The target is a bacterial dephospho-CoA kinase.

Target sequence: MVRVGILGSVGSGKSYVANIFRELGFNIFSADNEVANIYKNNKIVNKKISKFFKLKLYKSKIDKEELRASLKKNPNKFRFLNKILHPTVRKKLALFLTKFKKNKLVVLDVPLLVENKMFNFVDIFILVKTGSSSFLSRIKKRKNLDKQFLNMLKKQQTSEKIKESYADFIIYNSSKNKVKLQVKKIIDKILLN

Starting minibinder sequence: MTEEEKKEEVRQELKQIIHELRQKPKPNPTLIKRYVSVLLALQTGRMTPAQAREVMARLAPYR

Predicted starting complex, target first:
Amino acid sequence: MVRVGILGSVGSGKSYVANIFRELGFNIFSADNEVANIYKNNKIVNKKISKFFKLKLYKSKIDKEELRASLKKNPNKFRFLNKILHPTVRKKLALFLTKFKKNKLVVLDVPLLVENKMFNFVDIFILVKTGSSSFLSRIKKRKNLDKQFLNMLKKQQTSEKIKESYADFIIYNSSKNKVKLQVKKIIDKILLN
Amino acid sequence: MTEEEKKEEVRQELKQIIHELRQKPKPNPTLIKRYVSVLLALQTGRMTPAQAREVMARLAPYR
């Protein structure tokens, strides 16, 4: 089984590339979906977050807006948030890999996990990049997004240089049809079709 | 050792070698591509762990 990791900055089109893999029939592990599930359902982890960030819990759930506000005030706390979440997300990743061990290829969308130990689950990295004009165009189309929060996330993500150092393949997100063709060519190279 | 355990051991060695090669001041992209090809062959079942180790031994002088 080949474990494909998708890397990319916020706004690069990582989710779009992940969706193409899903449309092609591949199983995808999403770290962001697992974190969202923690905030809704994991009483033990949410209690640790509440204590560290001094947040009120409603029915043992994290309020994402209060957490986001706390991170805006002190962005350095994002590292500690990741340390609290990491053991649970890592356990969920291990379960995913066991469940789908007979698949030829699985996709790991792990944008917030910067620990080298989490990168050990990945065989092949695909970096999603935009052209300068394409990147600027996408940012303008998303004007209704909270720019301050997006800038905070971008600053806390792994540097672009580090992502490039891990990349085995690069996808240039310039058009929907061209992106799907690039994904298919990479799959063929990985599986030797 | 089971065949799965042998495969995981070789996979981790390949990942470490590829990582080290990429961290060099002037990485050799051809050598990295050869090691990545061994990793893919291992993970797709085209090579056994023993076959992968044999190719890794042939590539070692170029590291």
């Amino acid at each position: 089984m080949v474990r494909v990791g998708i890397l990319g900055s916020v706004g690069s089109g990582k989710s779009y590339v992940a969706n193409i893999f899903r449309e092609l029939g591949f199983n995808i592990f999403s770290a962001d979906n697992e974190v969202a599930n923690i905030y809704k359902n994991n009483k033990i982890v949410n209690k640790k977050i509440s204590k560290f960030f001094k947040l009120k819990l409603y029915k043992s759930k994290i309020d994402k807006e209060e957490l986001r506000a706390s991170l805006k005030k002190n962005p350095n706390k994002f590292r500690f948030l990741n340390k609290i979440l990491h053991p649970t997300v890592r356990k969920k990743l291990a379960l995913f890999l066991t469940k789908f061990k007979k698949n030829k290829l699985v996709v790991l969308d792990v944008p917030l996990l910067v620990e080298n130990k989490m990168f050990n689950f990945v065989d092949i990295f695909i970096l999603v990049k935009t052209g300068s004009s394409s990147f600027l165009s996408r940012i303008k189309k998303r004007k209704n997004l909270d720019k301050q929060f997006l800038n905070m996330l971008k600053k806390q993500q792994t540097s672009e240089k580090i992502k490039e150092s891990y990349a085995d393949f690069i996808i240039y997100n310039s058009s929907k049809n061209k992106v799907k063709l690039q994904v298919k060519k990479i799959i063929d190279k990985i599986l030797l079709n | 050792m089971t065949e799965e355990e042998k495969k995981e051991e070789v996979r981790q060695e390949l990942k470490q070698i590829i990582h080290e090669l990429r961290q060099k001041p002037k990485p050799n992209p051809t050598l990295i591509k050869r090691y990545v090809s061994v990793l893919l062959a291992l993970q797709t079942g085209r090579m056994t762990p023993a076959q992968a180790r044999e190719v890794m031994a042939r590539l070692a002088p170029y590291r």

All structures and outcomes here are computed rather than measured, so real binding may differ.

## Mutant 1: I18→K

Q: I18, in the binder's first helix, makes no consistent contact with the target. What does I18→K do?

A: It brings a large predicted gain, and this mutant becomes the working design. K18 forms a salt bridge with target D168 and a hydrogen bond to the backbone of target D123. Binder K15 and R22 also gain contacts. Lysine's long, positively charged side chain probably reaches oxygens that isoleucine cannot use.

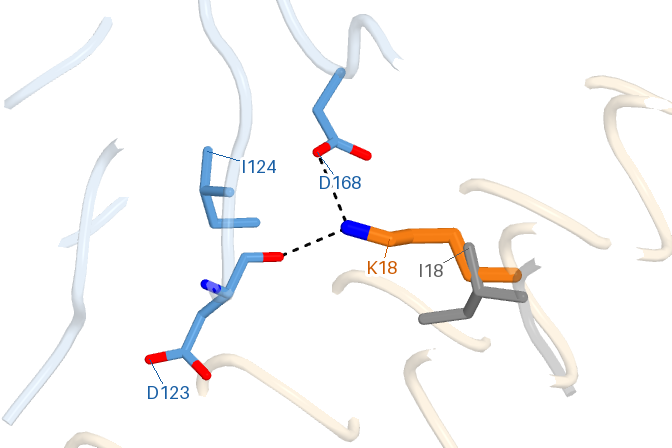
I18→K near target D123, I124 and D168, with the old side chain gray, the new one orange and target residues blue. The close-ups each come from a single predicted structure, whose polar contacts are dashed; the discussion ignores those that don't recur across predictions.

## Mutant 2: R11→L and Q43→E

Q: Binder R11 forms a salt bridge with target D123 and hydrogen-bonds to the N120 backbone. Q43, in the second helix, rests against target V2 and hydrogen-bonds to M1 and D123. How do R11→L and Q43→E fare?

A: Predicted affinity decreases sharply. L11 loses the arginine's contacts, and E43 puts a negative charge beside acidic D123. Either could hurt, even though binder K15 now pairs with that aspartate.

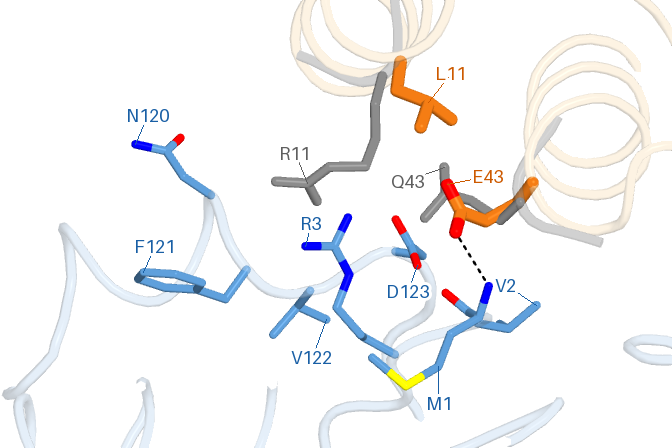
R11→L and Q43→E with target M1, R3, N120 and D123.

## Mutant 3: R46→K

Q: Binder loop residue R46 only grazes target I190 and L191. What follows from R46→K?

A: Predicted affinity is about the same, and the working design keeps arginine. K46 hydrogen-bonds to the backbone of target L191 and L192 and lies against N193, but these contacts at the chain's end seem to add little.

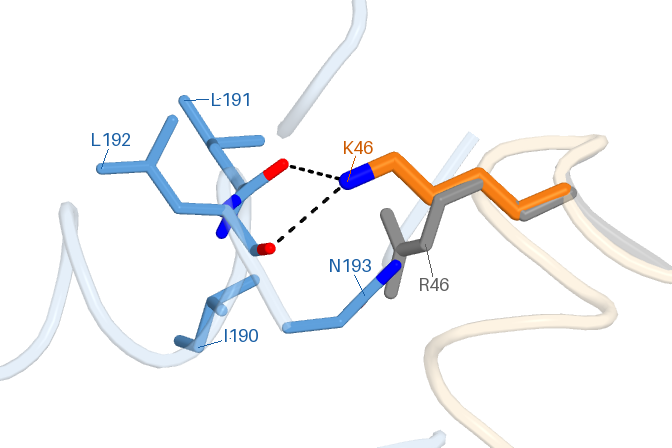
R46→K beside target I190 through N193.

## Mutant 4: R46→L

Q: What if R46→L puts a hydrophobic side chain where the arginine brushes target I190 and L191?

A: The mutant ranks far worse than the working design. L46 finds no lasting partner on the target. Such faint lost contacts hardly explain the drop, though the position may be exposed and better suited to a charged residue.

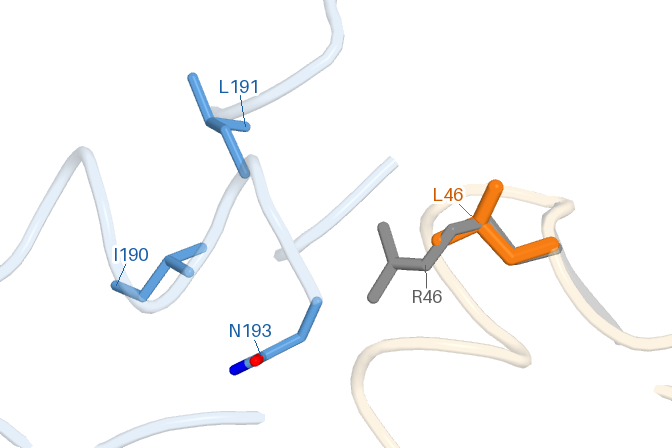
R46→L with target I190, L191 and N193.

## Mutant 5: H19→E and L39→R

Q: H19, in the binder's first helix, leans on target Y166, while L39, in the second, rests against target D123. What comes of H19→E with L39→R?

A: The predicted loss is large. The binder can no longer be placed reliably on the target, so there are no new contacts to interpret, and neither change can be singled out.

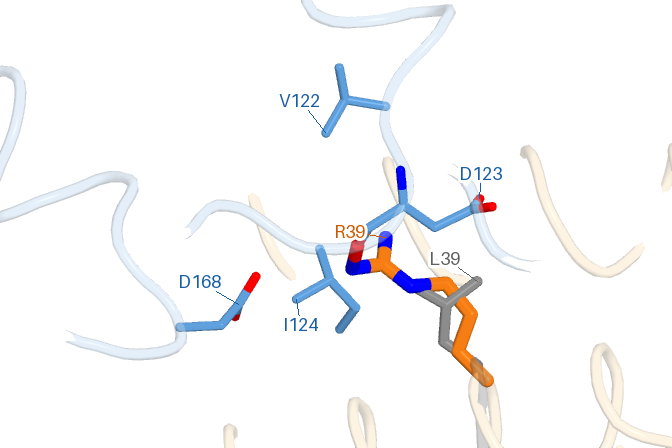
L39→R near target V122, D123, I124 and D168.

## Mutant 6: R46→E

Q: Binder R46 holds a positive charge loosely against target I190 and L191. What does reversing it with R46→E do?

A: This mutant is predicted to bind worse. E46 makes only glancing contact with target N193. Since lysine is tolerated while leucine and glutamate are not, positive charge may matter here, although no salt bridge shows why.

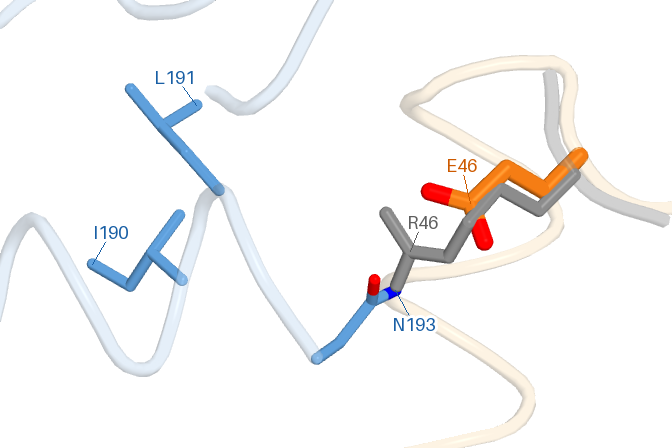
R46→E alongside target I190, L191 and N193.

## Mutant 7: L39→H and T44→D

Q: In the binder's second helix, L39 sits against target D123, and T44 skims target V2 and I190. How does pairing L39→H with T44→D turn out?

A: It ranks far worse, and the modelled complex is too uncertain to read. Histidine may fit poorly in leucine's place, or aspartate may be costly beside hydrophobic residues, but both ideas are guesses.

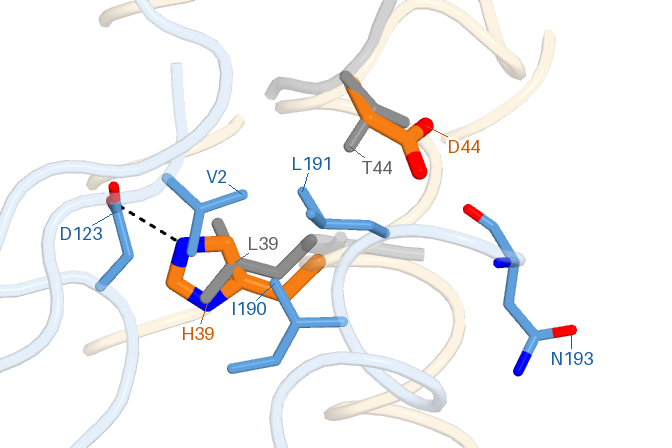
L39→H and T44→D with target V2, D123 and I190.

## Mutant 8: R11→I and Q43→S

Q: Binder R11 and Q43 both bond to target D123, and also reach N120 and M1 respectively. What is the effect of R11→I plus Q43→S?

A: Predicted affinity decreases. I11 merely brushes target R3 and D123, and S43 keeps only the main-chain hydrogen bond with M1. Losing the polar grip on D123 is a likely cause, though each change's share is unknown.

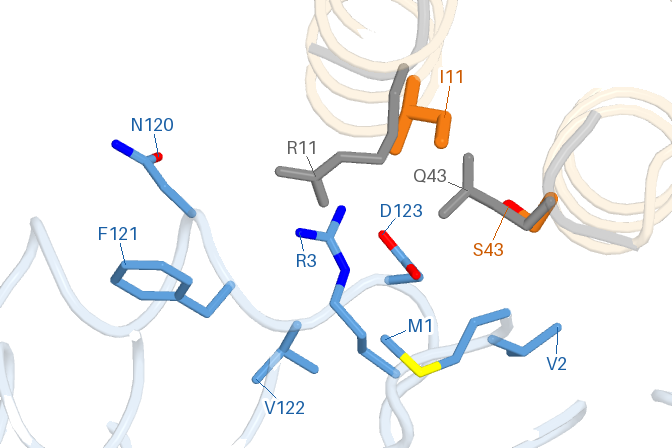
R11→I and Q43→S near target M1, R3, N120 and D123.

## Mutant 9: T44→M and R46→V

Q: Binder T44 has slight contact with target V2 and I190, as R46 does with I190 and L191. What happens with T44→M and R46→V?

A: The result is a large predicted loss. M44 settles against target V2, K104, L191 and L192, and V46 against L192, but binder Q43 loses its hydrogen bond to target D123. That lost bond, or the missing charge at position 46, may outweigh the added packing.

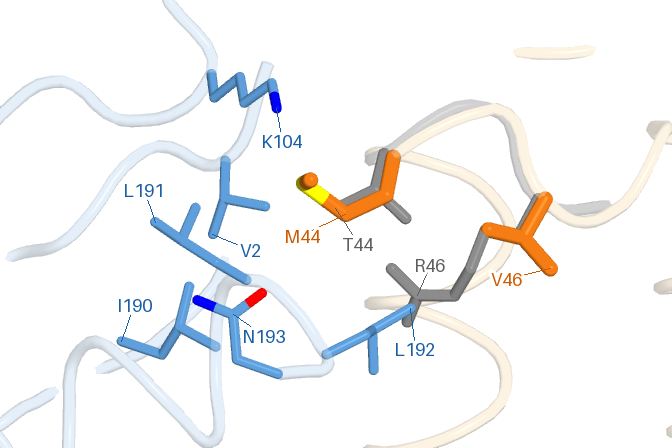
T44→M and R46→V among target V2, K104, L191 and L192.

## Mutant 10: S37→T

Q: S37, in the binder's second helix, has no regular partner on the target. Does S37→T alter the prediction?

A: The ranking is essentially unchanged, so serine stays. T37 just reaches target N193, and its extra methyl group is probably too peripheral to matter.

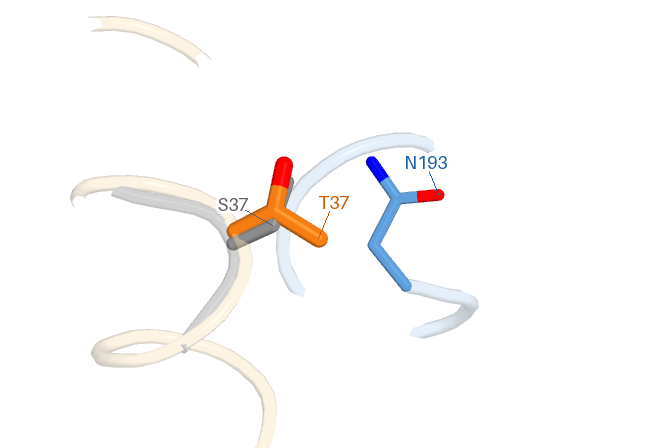
S37→T next to target N193.

## Mutant 11: R22→I

Q: R22, in the binder's first helix, forms a salt bridge with target D168 and hydrogen-bonds to the backbone of Y166 and A167. How does R22→I compare?

A: It is predicted to bind far worse. I22 lies against target S165 and Y166 but makes none of the arginine's polar bonds, which likely explains the loss. Binder K18 also stops pressing against target D168.

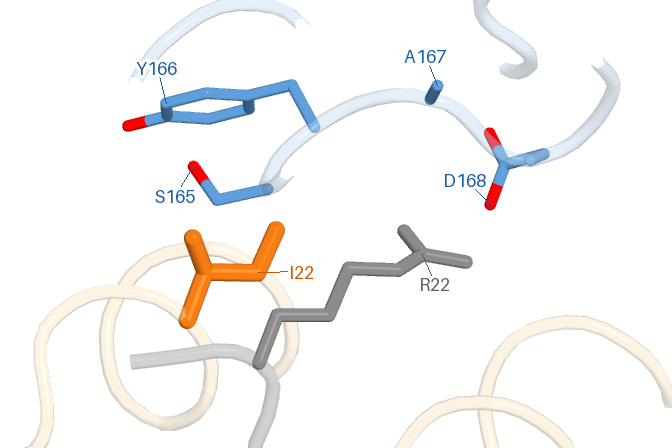
R22→I beside target S165 through D168.

## Mutant 12: R22→K and L39→V

Q: Binder R22 bonds to target Y166, A167 and D168, and binder L39 touches target D123. What do the conservative changes R22→K and L39→V produce?

A: Predicted affinity decreases steeply. K22 keeps the salt bridge and the bond to Y166 but loses the A167 bond and the packing against D168, while V39 scarcely reaches D123. Either side chain may be too short, despite its similar chemistry.

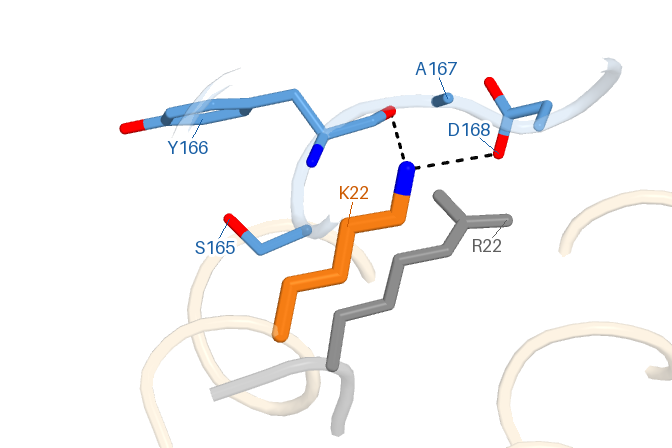
R22→K with target S165, Y166, A167 and D168.

## Mutant 13: Q12→N and L39→F

Q: Q12, in the binder's first helix, grazes target N120, and binder L39 meets target D123. Where do Q12→N and L39→F rank?

A: They rank far worse than the working design. N12 loses touch with the target, while F39 contacts D123 and I124. Binder K15 and H19 gain contacts, but R11 and K15 lose hydrogen bonds to the backbone of target N120 and V122 respectively. The bulkier ring may shift how the binder sits, although N12 could also contribute.

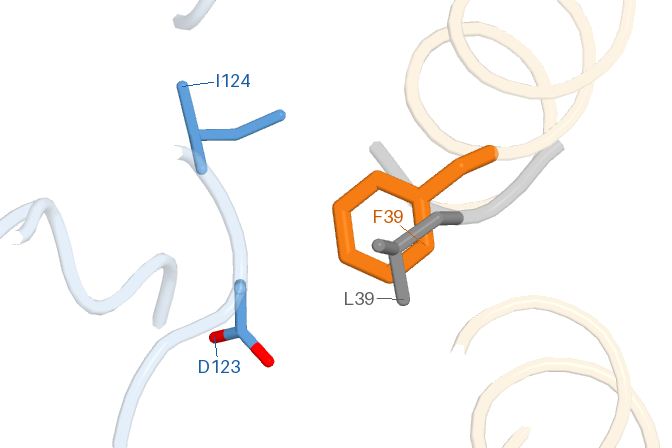
L39→F near target D123 and I124.

## Mutant 14: R22→Y

Q: What if R22→Y replaces the binder arginine that bonds to target D168 and the backbone of Y166 and A167?

A: There is a predicted loss. Y22 rests against target S165 and hydrogen-bonds to D168 and the A167 backbone, but cannot form a salt bridge. Keeping some polar bonding may be why tyrosine costs less than isoleucine.

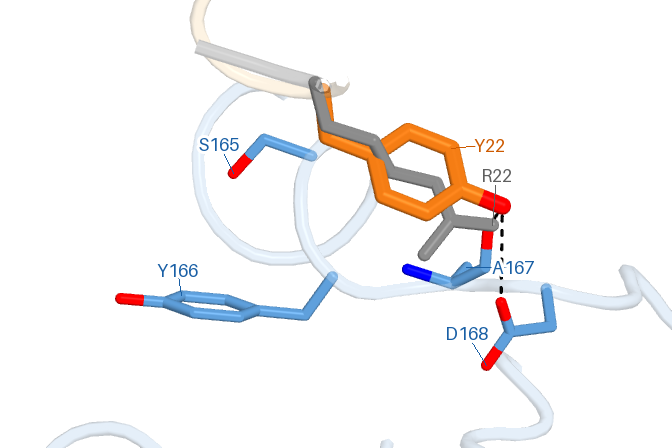
R22→Y alongside target S165 through D168.

## Mutant 15: R11→H and L39→Y

Q: Binder R11 bonds to target N120 and D123, and binder L39 lies against that same aspartate. What results from R11→H with L39→Y?

A: The mutant is predicted to bind far worse, with no dependable arrangement of the complex. Histidine's shorter reach and usual lack of charge, or tyrosine's bulk, could be responsible, but there are no contacts to confirm either.

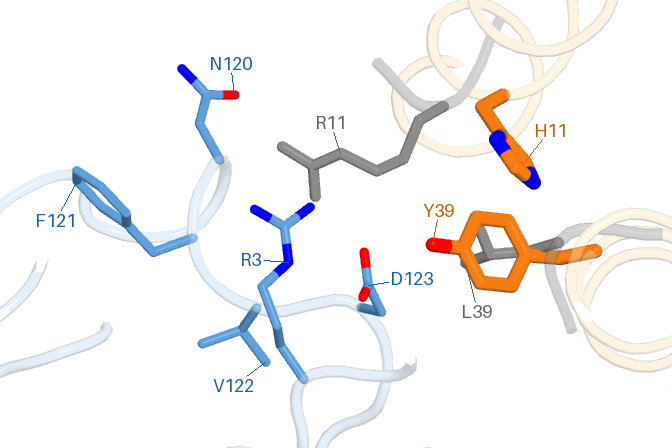
R11→H and L39→Y with target R3, N120 and D123.

## Mutant 16: K15→V and H19→L

Q: In the binder's first helix, K15 hydrogen-bonds to the backbone of target F119, N120 and V122, and H19 leans on target Y166. What do K15→V and H19→L do?

A: Predicted affinity increases, and this becomes the working design. L19 nestles against both F119 and Y166, while V15 only brushes the target. Binder E8 gains a salt bridge with target R3, and R11 packs against R3 and D123, though R22 loses its bond to the Y166 backbone. Leucine's fit with the aromatic rings may outweigh the lost hydrogen bonds, but neither change is tested alone.

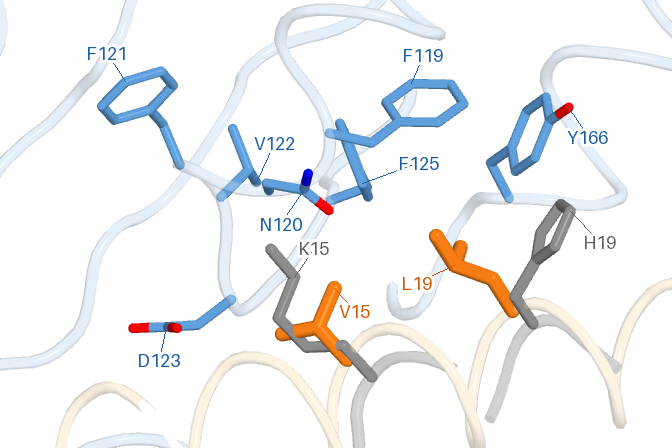
K15→V and H19→L near target F119, V122, D123 and Y166.

## The resulting design

The best design overall is mutant 16, which carries I18→K, K15→V and H19→L. It ranks far better than the start, and its interface is predicted with confidence.

Final sequence: MTEEEKKEEVRQELVQIKLELRQKPKPNPTLIKRYVSVLLALQTGRMTPAQAREVMARLAPYR

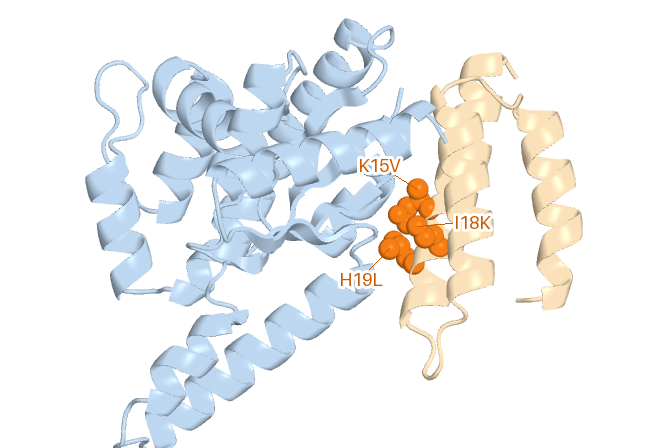
The whole final complex, with the target pale blue, the binder pale orange and side chains that differ from the start as orange spheres.

## What the target wants

The predictions favor long, positively charged side chains on the binder's first helix, facing target D123 and D168 and nearby backbone oxygens. R11 pairs with D123, while K18 and R22 pair with D168. The evidence is clearest for K18 and R22, where single changes isolate the effect. Leucine at binder position 19, against target F119 and Y166, is favored in combination with valine at 15.

On the second helix, the favored designs keep L39 against target D123 and Q43 hydrogen-bonded to M1 and D123. Binder L40, never varied, covers hydrophobic target V2, I124 and I190. Loop position 46 does best with arginine or lysine.

The predictions argue against uncharged replacements for binder R22 and against hydrophobic or acidic residues at 46. Every mutant that alters R11, L39 or Q43 also ranks worse, though always with a second change present. Extra packing alone is no guarantee of a predicted gain, especially when polar bonds to the target's aspartates are given up.